Improving an antibody against a bacterial ABM domain-containing protein

The target is a bacterial ABM domain-containing protein, with this sequence: MTVSVLLEGTLKDGERDGFTALLTEKFKLTKTFDGFQTIDLTYNVEDPNNWVITELWDSKEDYEKYLKFRQEDGTLDDVASVCASGPSVRIFDIVDTSS

The starting antibody Fv, with its heavy and light chains each numbered sequentially, is: VH: QVQLTESGPGLVAPSQSLSITCTVSGFSLTSLSVHWVRQPPGKGLEWLVVIGWGGLTNYNSALKSRLSISKDNSKSQVFLKMNSLQTDDTAMYYCARLSFLDYWGQGTTLTVSS VL: DIELTQSPATLSVTPGDSVSLSCRASQSVDSRLHWYQQKSHESPRLLIKYASVLESGIPSRFSGSGSGTDFTLSINSVETEDFGMYFCQQNLNYPTTFGGGTKLEIK

Folding the sequences together gives this model.
């Protein structure tokens, strides 16, 4: 079942350009993973250091395989090191509200 | 302020099991990884295991059959278990955070002896 | 596993000397190479992350350089508080590994 993923945090001052560049590069490989659907890096319009990555994956299991890969390559710790708060991840079931 | 503190049994007999707890403060286990590293007396450092902020683990393959790691996010505690202890497991055991290990605990000594 | 070889094993110096410590990796670790100081009876302390980024609170006499397989930790004008062990660590691949260390001691 497709899941929605919210990964969020707030950067330390001065880290935004480097963070955007890091994720721009990392997302190239992300898009090739089994079960990947979409990924967007967003910044809060009222707090430019506050970020959310919104994602869609075919299943929780597919997302967790991907997350393990990013732990192994050091990306998760690189992300955490530039945050003043977070990161945190939440995984949601999608309810069909179309119609 | 960031702090990590190890606690363990100190002295254990060969073939027994070890349980060591790392208690953290100043950061959340839901946001940062914690690693275990050991140092035999007078020797270098050996990485043992990590538990990531999402709960995913990686083990040093040389020790994987004897190690397990878990955590309790609400208690800010990380637990290391090591089975089938031998005298060469005698070392200082440290917990540290992030993969570039920016903060370390003071360590807890494990002596494996009859 | 990526092997890290540190040299020299021991450096004997007088306070005020400038020194360089070497760490060589068995294969490229890009810039994922970190340096630690460990004084007697203390835990390791992070000095330099990502080969060249000075950790907050570390004196500016410490610096790091290199990428790929060859890395250097430099201490400009060694102070008495700098004597102890120095380790390098790579975190490009698991298992993350450490060098054998360099002892910096008073001449």
């Amino acid at each position: 079942m497709t899941v929605s993923v919210l990964l969020e945090g707030t950067l330390k001052d001065g880290e935004r350009d480097g963070f955007t560049a890091l994720l721009t590069e990392k997302f190239k490989l992300t898009k090739t993973f089994d079960g990947f659907q979409t990924i967007d890096l967003t910044y809060n319009v009222e707090d430019p250091n506050n970020w959310v990555i919104t994602e869609l994956w075919d299943s929780k299991e597919d997302y967790e395989k991907y997350l393990k890969f990013r732990q192994e390559d050091g990306t998760l710790d690189d992300v955490a090191s530039v945050c003043a708060s977070g990161p945190s991840v939440r995984i949601f079931d999608i309810v069909d509200t179309s119609s | 302020q960031v702090q990590l503190t190890e606690s363990g049994p100190g002295l254990v007999a060969p073939s027994q099991s070890l349980s060591i707890t790392c208690t953290v403060s100043g950061f959340s286990l839901t946001s940062l990884s914690v690693h275990w590293v050991r140092q035999p007396p007078g020797k270098g450092l050996e990485w043992l295991v990590v538990i990531g902020w999402g709960g995913l683990t990686n083990y040093n393959s040389a020790l994987k059959s004897r190690l397990s790691i878990s955590k309790d996010n609400s208690k800010s505690q990380v637990f290391l278990k090591m089975n089938s202890l031998q005298t060469d497991d005698t070392a200082m055991y440290y917990c540290a955070r992030l993969s570039f290990l920016d903060y370390w605990g003071q360590g807890t000594t494990l002596t494996v002896s009859s | 596993d990526i092997e890290l070889t540190q040299s020299p094993a021991t450096l004997s110096v007088t306070p005020g000397d400038s020194v360089s410590l070497s760490c060589r990796a068995s294969q490229s670790v890009d810039s994922r190479l970190h340096w630690y100081q460990q004084k007697s009876h203390e835990s390791p302390r992070l000095l330099i992350k990502y080969a060249s980024v000075l950790e907050s609170g570390i004196p500016s006499r410490f610096s790091g350089s290199g990428s790929g397989t060859d890395f250097t930790l430099s201490i400009n004008s060694v102070e008495t508080e700098d004597f102890g062990m120095y380790f390098c660590q790579q975190n490009l691949n698991y298992p993350t590994t450490f060098g054998g260390g360099t002892k910096l001691e008073i001449k």

Every structure and every effect of a mutation described here is a computed prediction, not a measurement.

In the first round, the binder is changed by heavy S99T, with no net effect on predicted binding. Heavy S99, in CDR-H3, hydrogen bonds to target D77 through both backbone and side chain. Threonine keeps the backbone bond and the packing but loses the side-chain bond, which therefore seems dispensable. The serine stays.

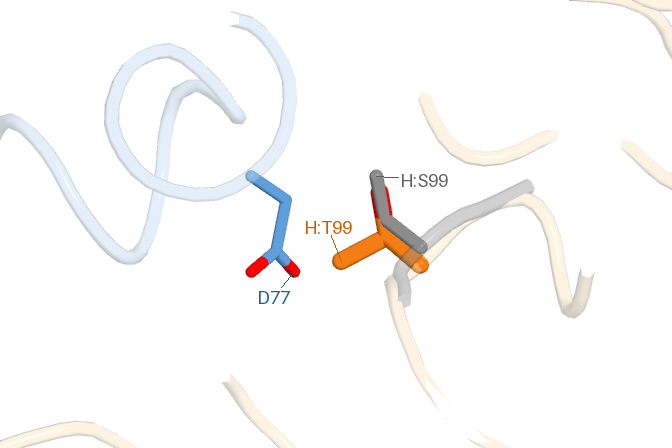
Heavy S99T beside target D77, with the old side chain gray, the new one orange and target residues blue. Dashes in these pictures mark polar contacts in a single prediction; some don't hold up in repeat predictions, and the text doesn't count them.

When you put heavy L98P and F100I into the binder, predicted affinity falls sharply. The original CDR-H3 side chains rest against a target helix, heavy L98 at D77 and heavy F100 at S81. The variant cannot be placed reliably on the target. Proline may distort the loop, but the two effects cannot be separated, and both mutations are dropped.

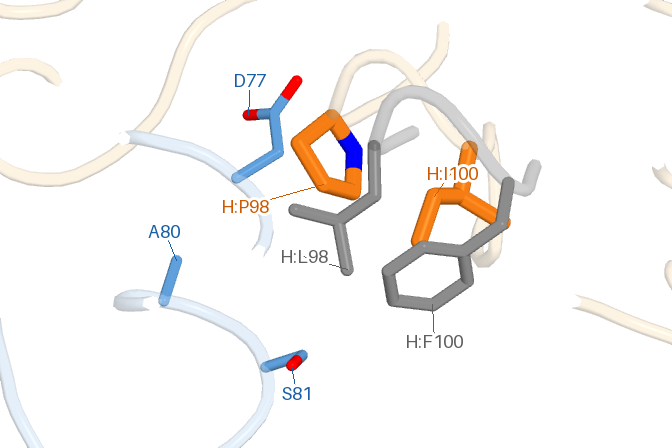
Heavy L98P and F100I near target D77, A80 and S81.

Once heavy S31F and light L92H are introduced, the binder is predicted to be neither tighter nor weaker. In CDR-H1, phenylalanine trades serine's hydrogen bond to the backbone of target P87 for broader packing across target G86, P87 and S88. Light position 92 stays at the fringe of the interface, and heavy N58 loses its bond to target Q71. Gains and losses may cancel, and neither mutation is kept.

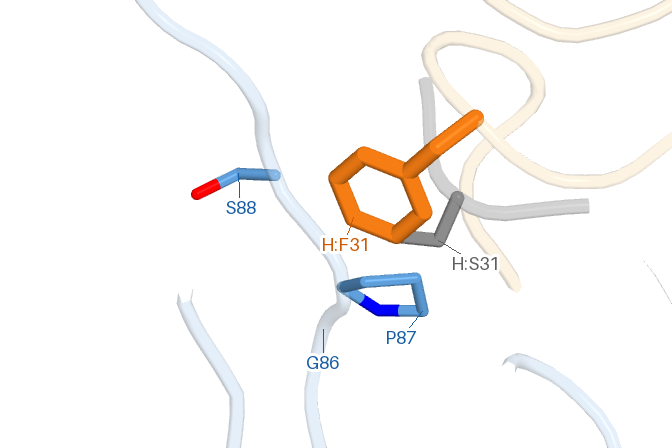
Heavy S31F beside target G86, P87 and S88.

The consequence of heavy S33N is weakened binding in the model. Heavy S33 hydrogen bonds to target D77. Asparagine can also donate hydrogen bonds, but its bulkier amide may not fit here. With the binding mode now uncertain, that remains a guess, and the mutation is discarded.

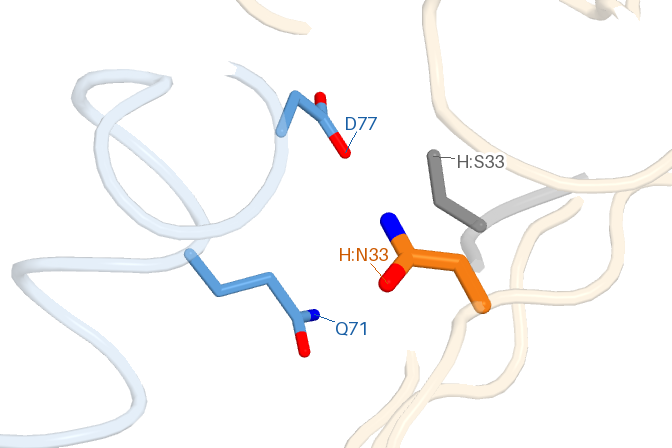
Heavy S33N near target Q71 and D77.

Next, the binder is changed by heavy L98N, and a large predicted impairment follows. Leucine lies against target D77, whereas the asparagine variant finds no dependable position. This single change suggests that the site needs nonpolar bulk, even beside an acidic residue. Leucine is retained.

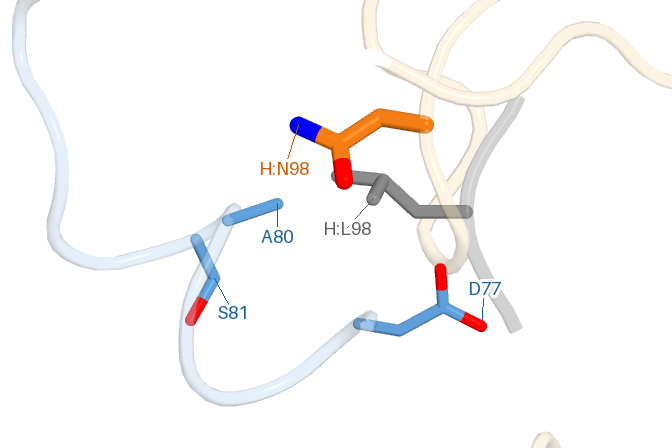
Heavy L98N near target D77, A80 and S81.

When you put in heavy S31T and N58T, predicted affinity rises. Heavy T31 still touches target G86 but gives up the bond to the P87 backbone. In CDR-H2, heavy N58 bonded to target Q71 and E72, while threonine bonds to E72 and also nestles against it. Pairing a hydroxyl with a methyl group may suit this spot, though either mutation could be responsible. This becomes the best design so far.

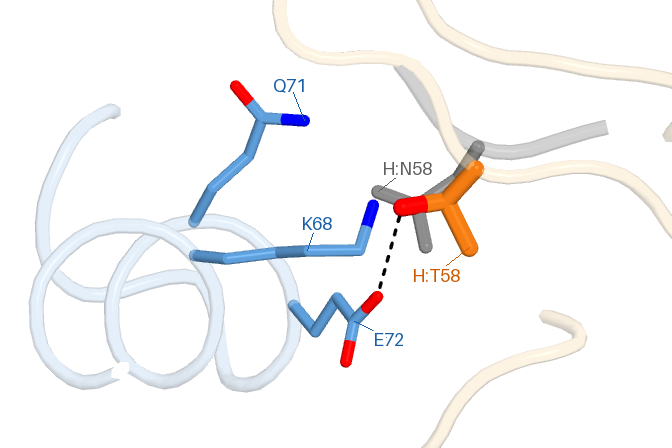
Heavy N58T near target K68, Q71 and E72.

Once heavy L98I and light Y50E are introduced, the antibody is a weaker binder in the prediction. Isoleucine keeps the contact with target D77 and adds A80. Light Y50, in CDR-L2, had hydrogen bonded to target D78, and glutamate puts a negative charge beside that acid instead. Repulsion is a plausible cause, but the antibody also docks differently, and neither change is tested alone. Both are set aside.

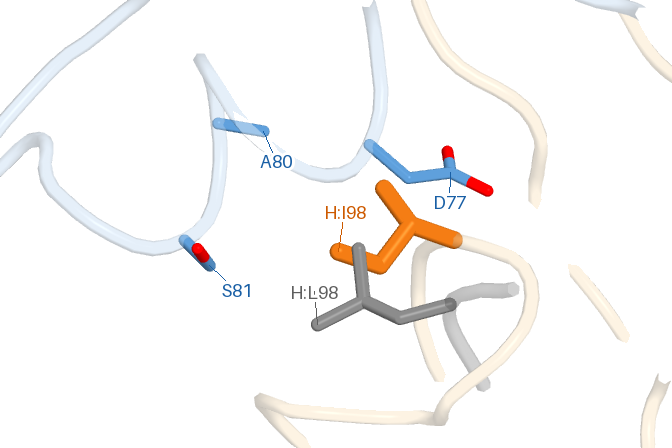
Heavy L98I beside target D77, A80 and S81.

Heavy T31V with L98R greatly weakens modelled binding. The old residues touched target G86 and D77, respectively, and no trustworthy arrangement emerges for the new ones. Arginine might seem a natural partner for D77, but the result fits the earlier hint that heavy position 98 prefers a nonpolar side chain. The valine may also contribute, and neither is kept.

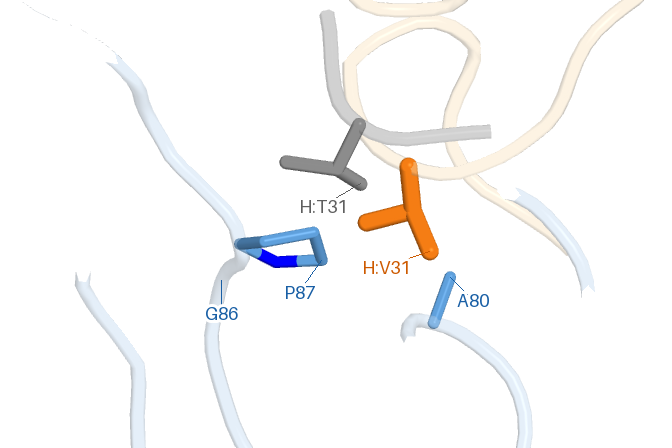
Heavy T31V near target A80, G86 and P87.

The binder is then changed by heavy T31W, heavy W53N and light L92V, which together impair predicted binding. Heavy W31 spreads over target G86, P87 and S88, while light V92 remains peripheral. In CDR-H2, heavy W53 had covered the hydrophobic target residues L76 and V89, and asparagine offers a hydrogen bond to the P87 backbone instead. Losing that cover may be the main cost, although heavy L56 and F100 also lose contacts. All three are dropped.

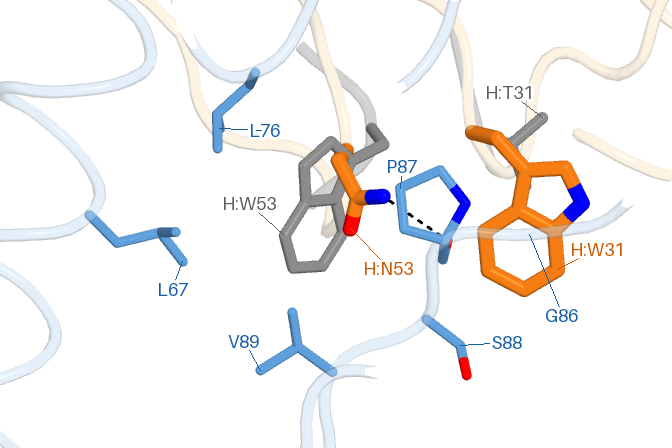
Heavy W53N and T31W near target L67, L76, G86, P87, S88 and V89.

When you put in heavy L56K, light N91D and light Y94V, predicted affinity falls steeply. Heavy L56 lay against target L67 and K68, light N91 grazed target D73, and light Y94 leaned on target E72. The mutations could bring like charges together near K68 and D73, and they remove an aromatic ring. Without a reliable model of the complex, these are only possible causes, and the set is rejected.

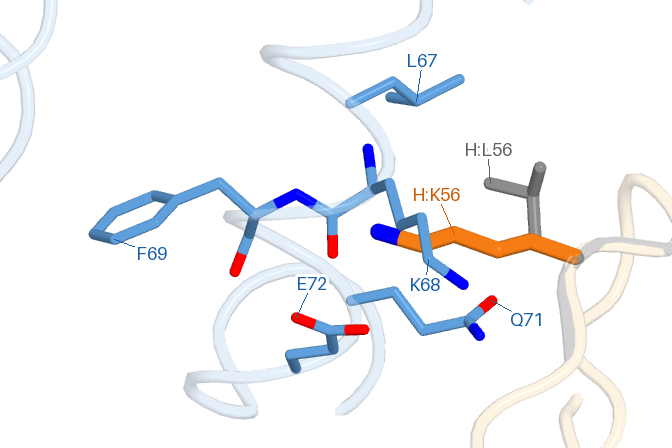
Heavy L56K, with the variant laid onto the earlier design's pose, near target L67, K68, F69, Q71 and E72.

Once heavy G54Q is introduced, the antibody is predicted to bind far more tightly. Glycine at this CDR-H2 position made no lasting contact, whereas glutamine reaches target Q71 and hydrogen bonds to it. Heavy L98 also gains contact with target S81. The long, neutral amide appears to fill unused space and find a polar partner there. This is now the best design so far.

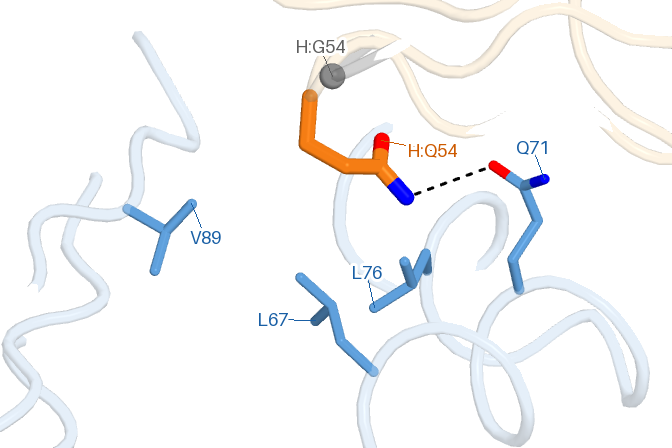
Heavy G54Q among target L67, Q71, L76 and V89.

The consequence of heavy L32T, S33P and S99G is strengthened binding in the model. Heavy T32 gives up leucine's contact with target A80. Heavy P33 exchanges a hydrogen bond to target D77 for packing against D77 and A80, and heavy G99 keeps only the backbone bond to D77. Elsewhere, heavy Q54 gains contact with target L76, and light Y50 loses its bond to target D78. A closer fit may outweigh the lost bonds, and all three mutations are carried forward.

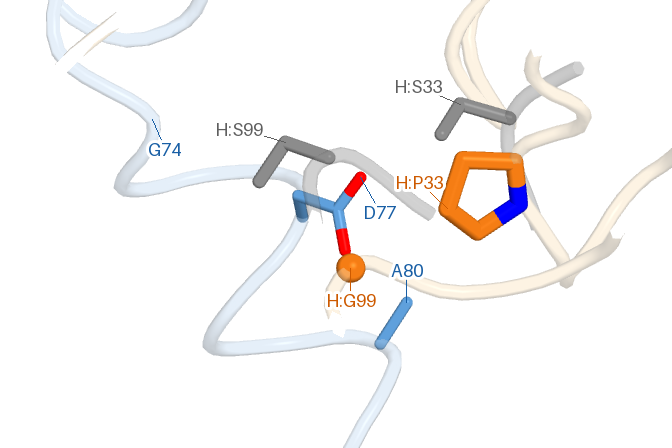
Heavy S99G and S33P near target G74, D77 and A80.

The binder is changed by the reversion heavy T32L, and predicted binding suffers. Leucine regains its contact with target A80, but heavy P33 loses its own, and heavy G99 loses its backbone bond to target D77. Threonine stays: although it makes no stable contact itself, it seems to let these other residues settle against the helix.

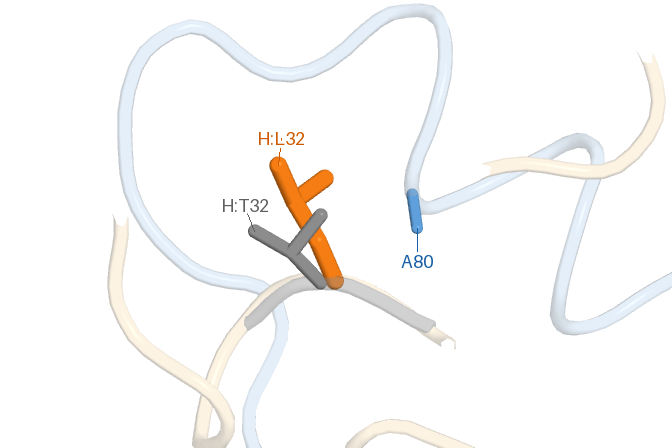
Heavy T32L beside target A80.

When you put in heavy T31I, L56I and G99S, predicted affinity drops a long way. Heavy I31 meets target P87 and V89 instead of G86. Heavy I56 loses leucine's packing with target L67, and heavy S99 restores a side-chain bond to target D77. The whole antibody sits differently, so these contacts do not identify a cause. None of the mutations is kept.

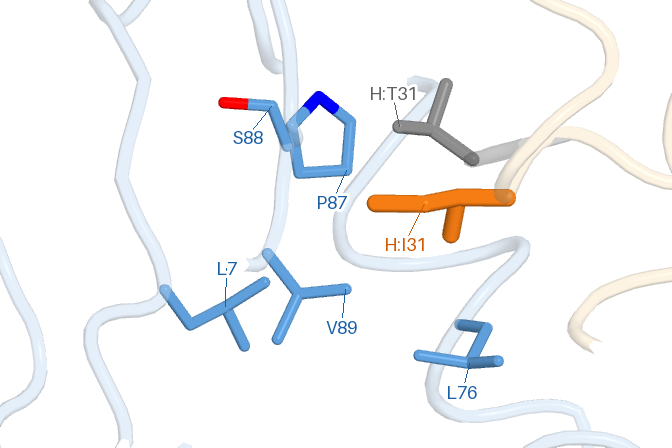
Heavy T31I, with the old binder laid onto the new pose, near target L7, L76, P87, S88 and V89.

Once heavy Q54T and T58N are introduced, the binder is expected to be much weaker. Glutamine bonded to target Q71 and lay against L76, but the shorter threonine only brushes them. Heavy N58 keeps the contacts that T58 now makes with target Q71 and E72, while heavy H35 and G99 lose their bonds to target D77. Lost reach at position 54 is the likelier cause, and both changes are discarded.

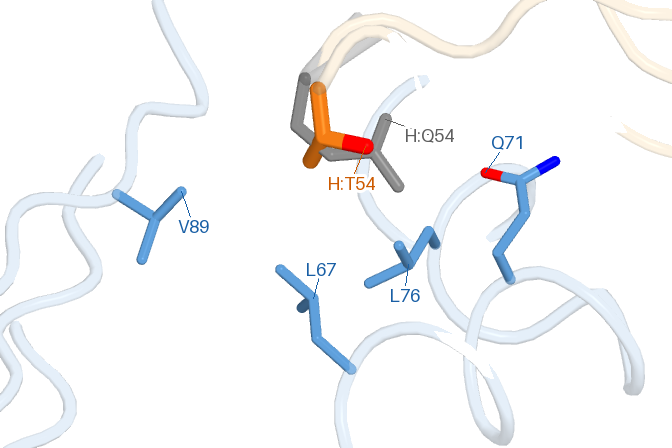
Heavy Q54T among target L67, Q71, L76 and V89.

Heavy T58H on its own severely weakens modelled binding. Threonine bonded to target Q71 and fitted against E72, while histidine only grazes E72. The antibody shifts, and heavy P33 loses contact with target D77 and A80. The ring is probably too bulky for this site, so threonine remains.

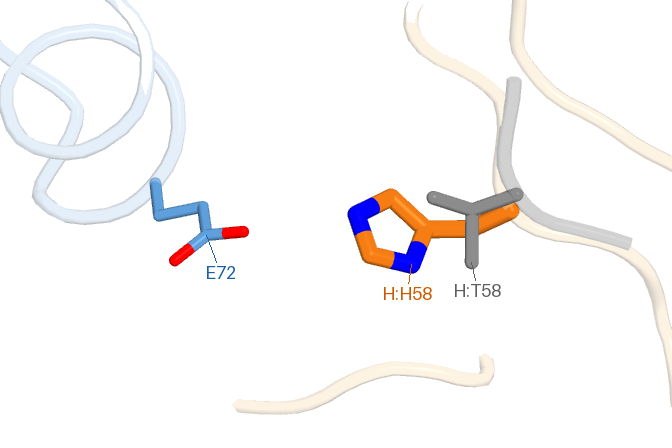
Heavy T58H, with the old binder laid onto the new pose, near target E72.

The binder is changed by light Y50H, with no net effect on predicted binding. In the best design so far, the tyrosine only skims target S81, and histidine makes no persistent contact. The position now seems to contribute little, and the mutation is not adopted.

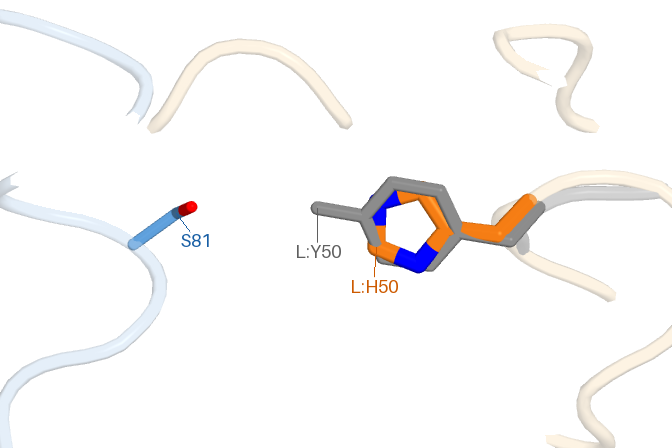
Light Y50H near target S81.

When you put heavy Q54S into the binder, predicted affinity falls sharply. Serine loses the hydrogen bond to target Q71 and keeps only faint contact with target L76. Together with the glycine and threonine results, this suggests that the position needs glutamine's length as well as its polarity. Glutamine stays.

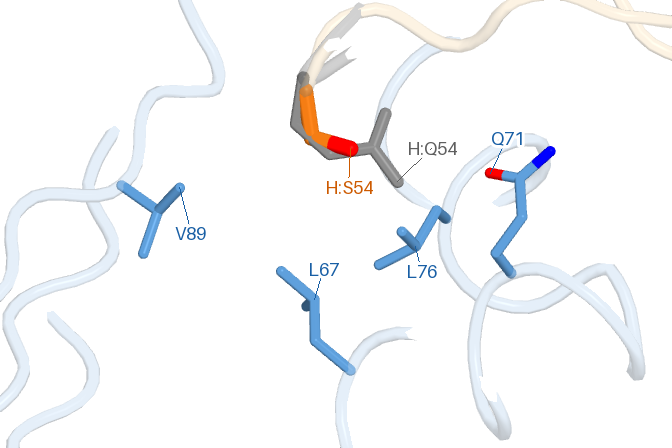
Heavy Q54S among target L67, Q71, L76 and V89.

The best design overall carries heavy S31T, L32T, S33P, G54Q, N58T and S99G, with the light chain unchanged. It has a confidently modelled interface and is predicted to bind far better than the starting antibody.

Its sequence is: VH: QVQLTESGPGLVAPSQSLSITCTVSGFSLTTTPVHWVRQPPGKGLEWLVVIGWQGLTTYNSALKSRLSISKDNSKSQVFLKMNSLQTDDTAMYYCARLGFLDYWGQGTTLTVSS VL: DIELTQSPATLSVTPGDSVSLSCRASQSVDSRLHWYQQKSHESPRLLIKYASVLESGIPSRFSGSGSGTDFTLSINSVETEDFGMYFCQQNLNYPTTFGGGTKLEIK

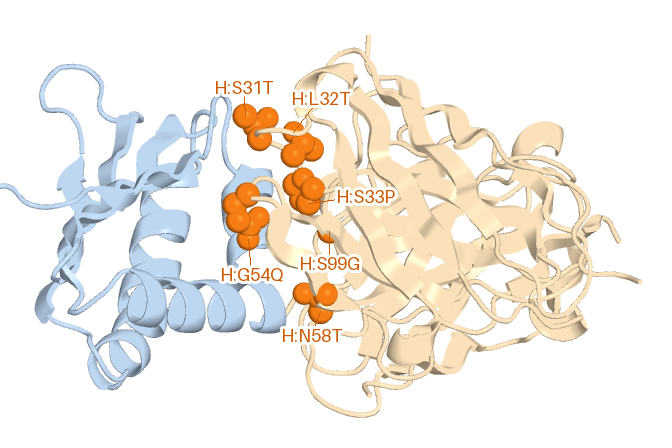
The whole final complex, with the target pale blue, the binder pale orange and the side chains that differ from the start as orange spheres.

For this target, the predictions favor a CDR-H2 that combines hydrophobic cover with well-placed neutral polar groups. Aromatic heavy W53 covers target L76, P87 and V89, and heavy L56 lies against target L67 and K68. Target Q71 takes hydrogen bonds from a long amide at heavy position 54 and a compact threonine at heavy position 58, which also touches target E72.

Along the target helix bearing D77, A80 and S81, the predictions favor close fit: heavy T32, P33 and G99 as a set, with nonpolar heavy L98 and F100. Heavy H35 and the G99 backbone bond to target D77. Light R32 forms a salt bridge with target D78, and light Y94 rests against target E72.

The predictions argue against a short side chain at heavy 54, a bulky ring at heavy 58, a polar residue at heavy 98, asparagine at heavy 33, and leucine at heavy 32 beside P33. Less certainly, they also disfavor removing heavy W53 or placing acidic residues near target D73 and D78.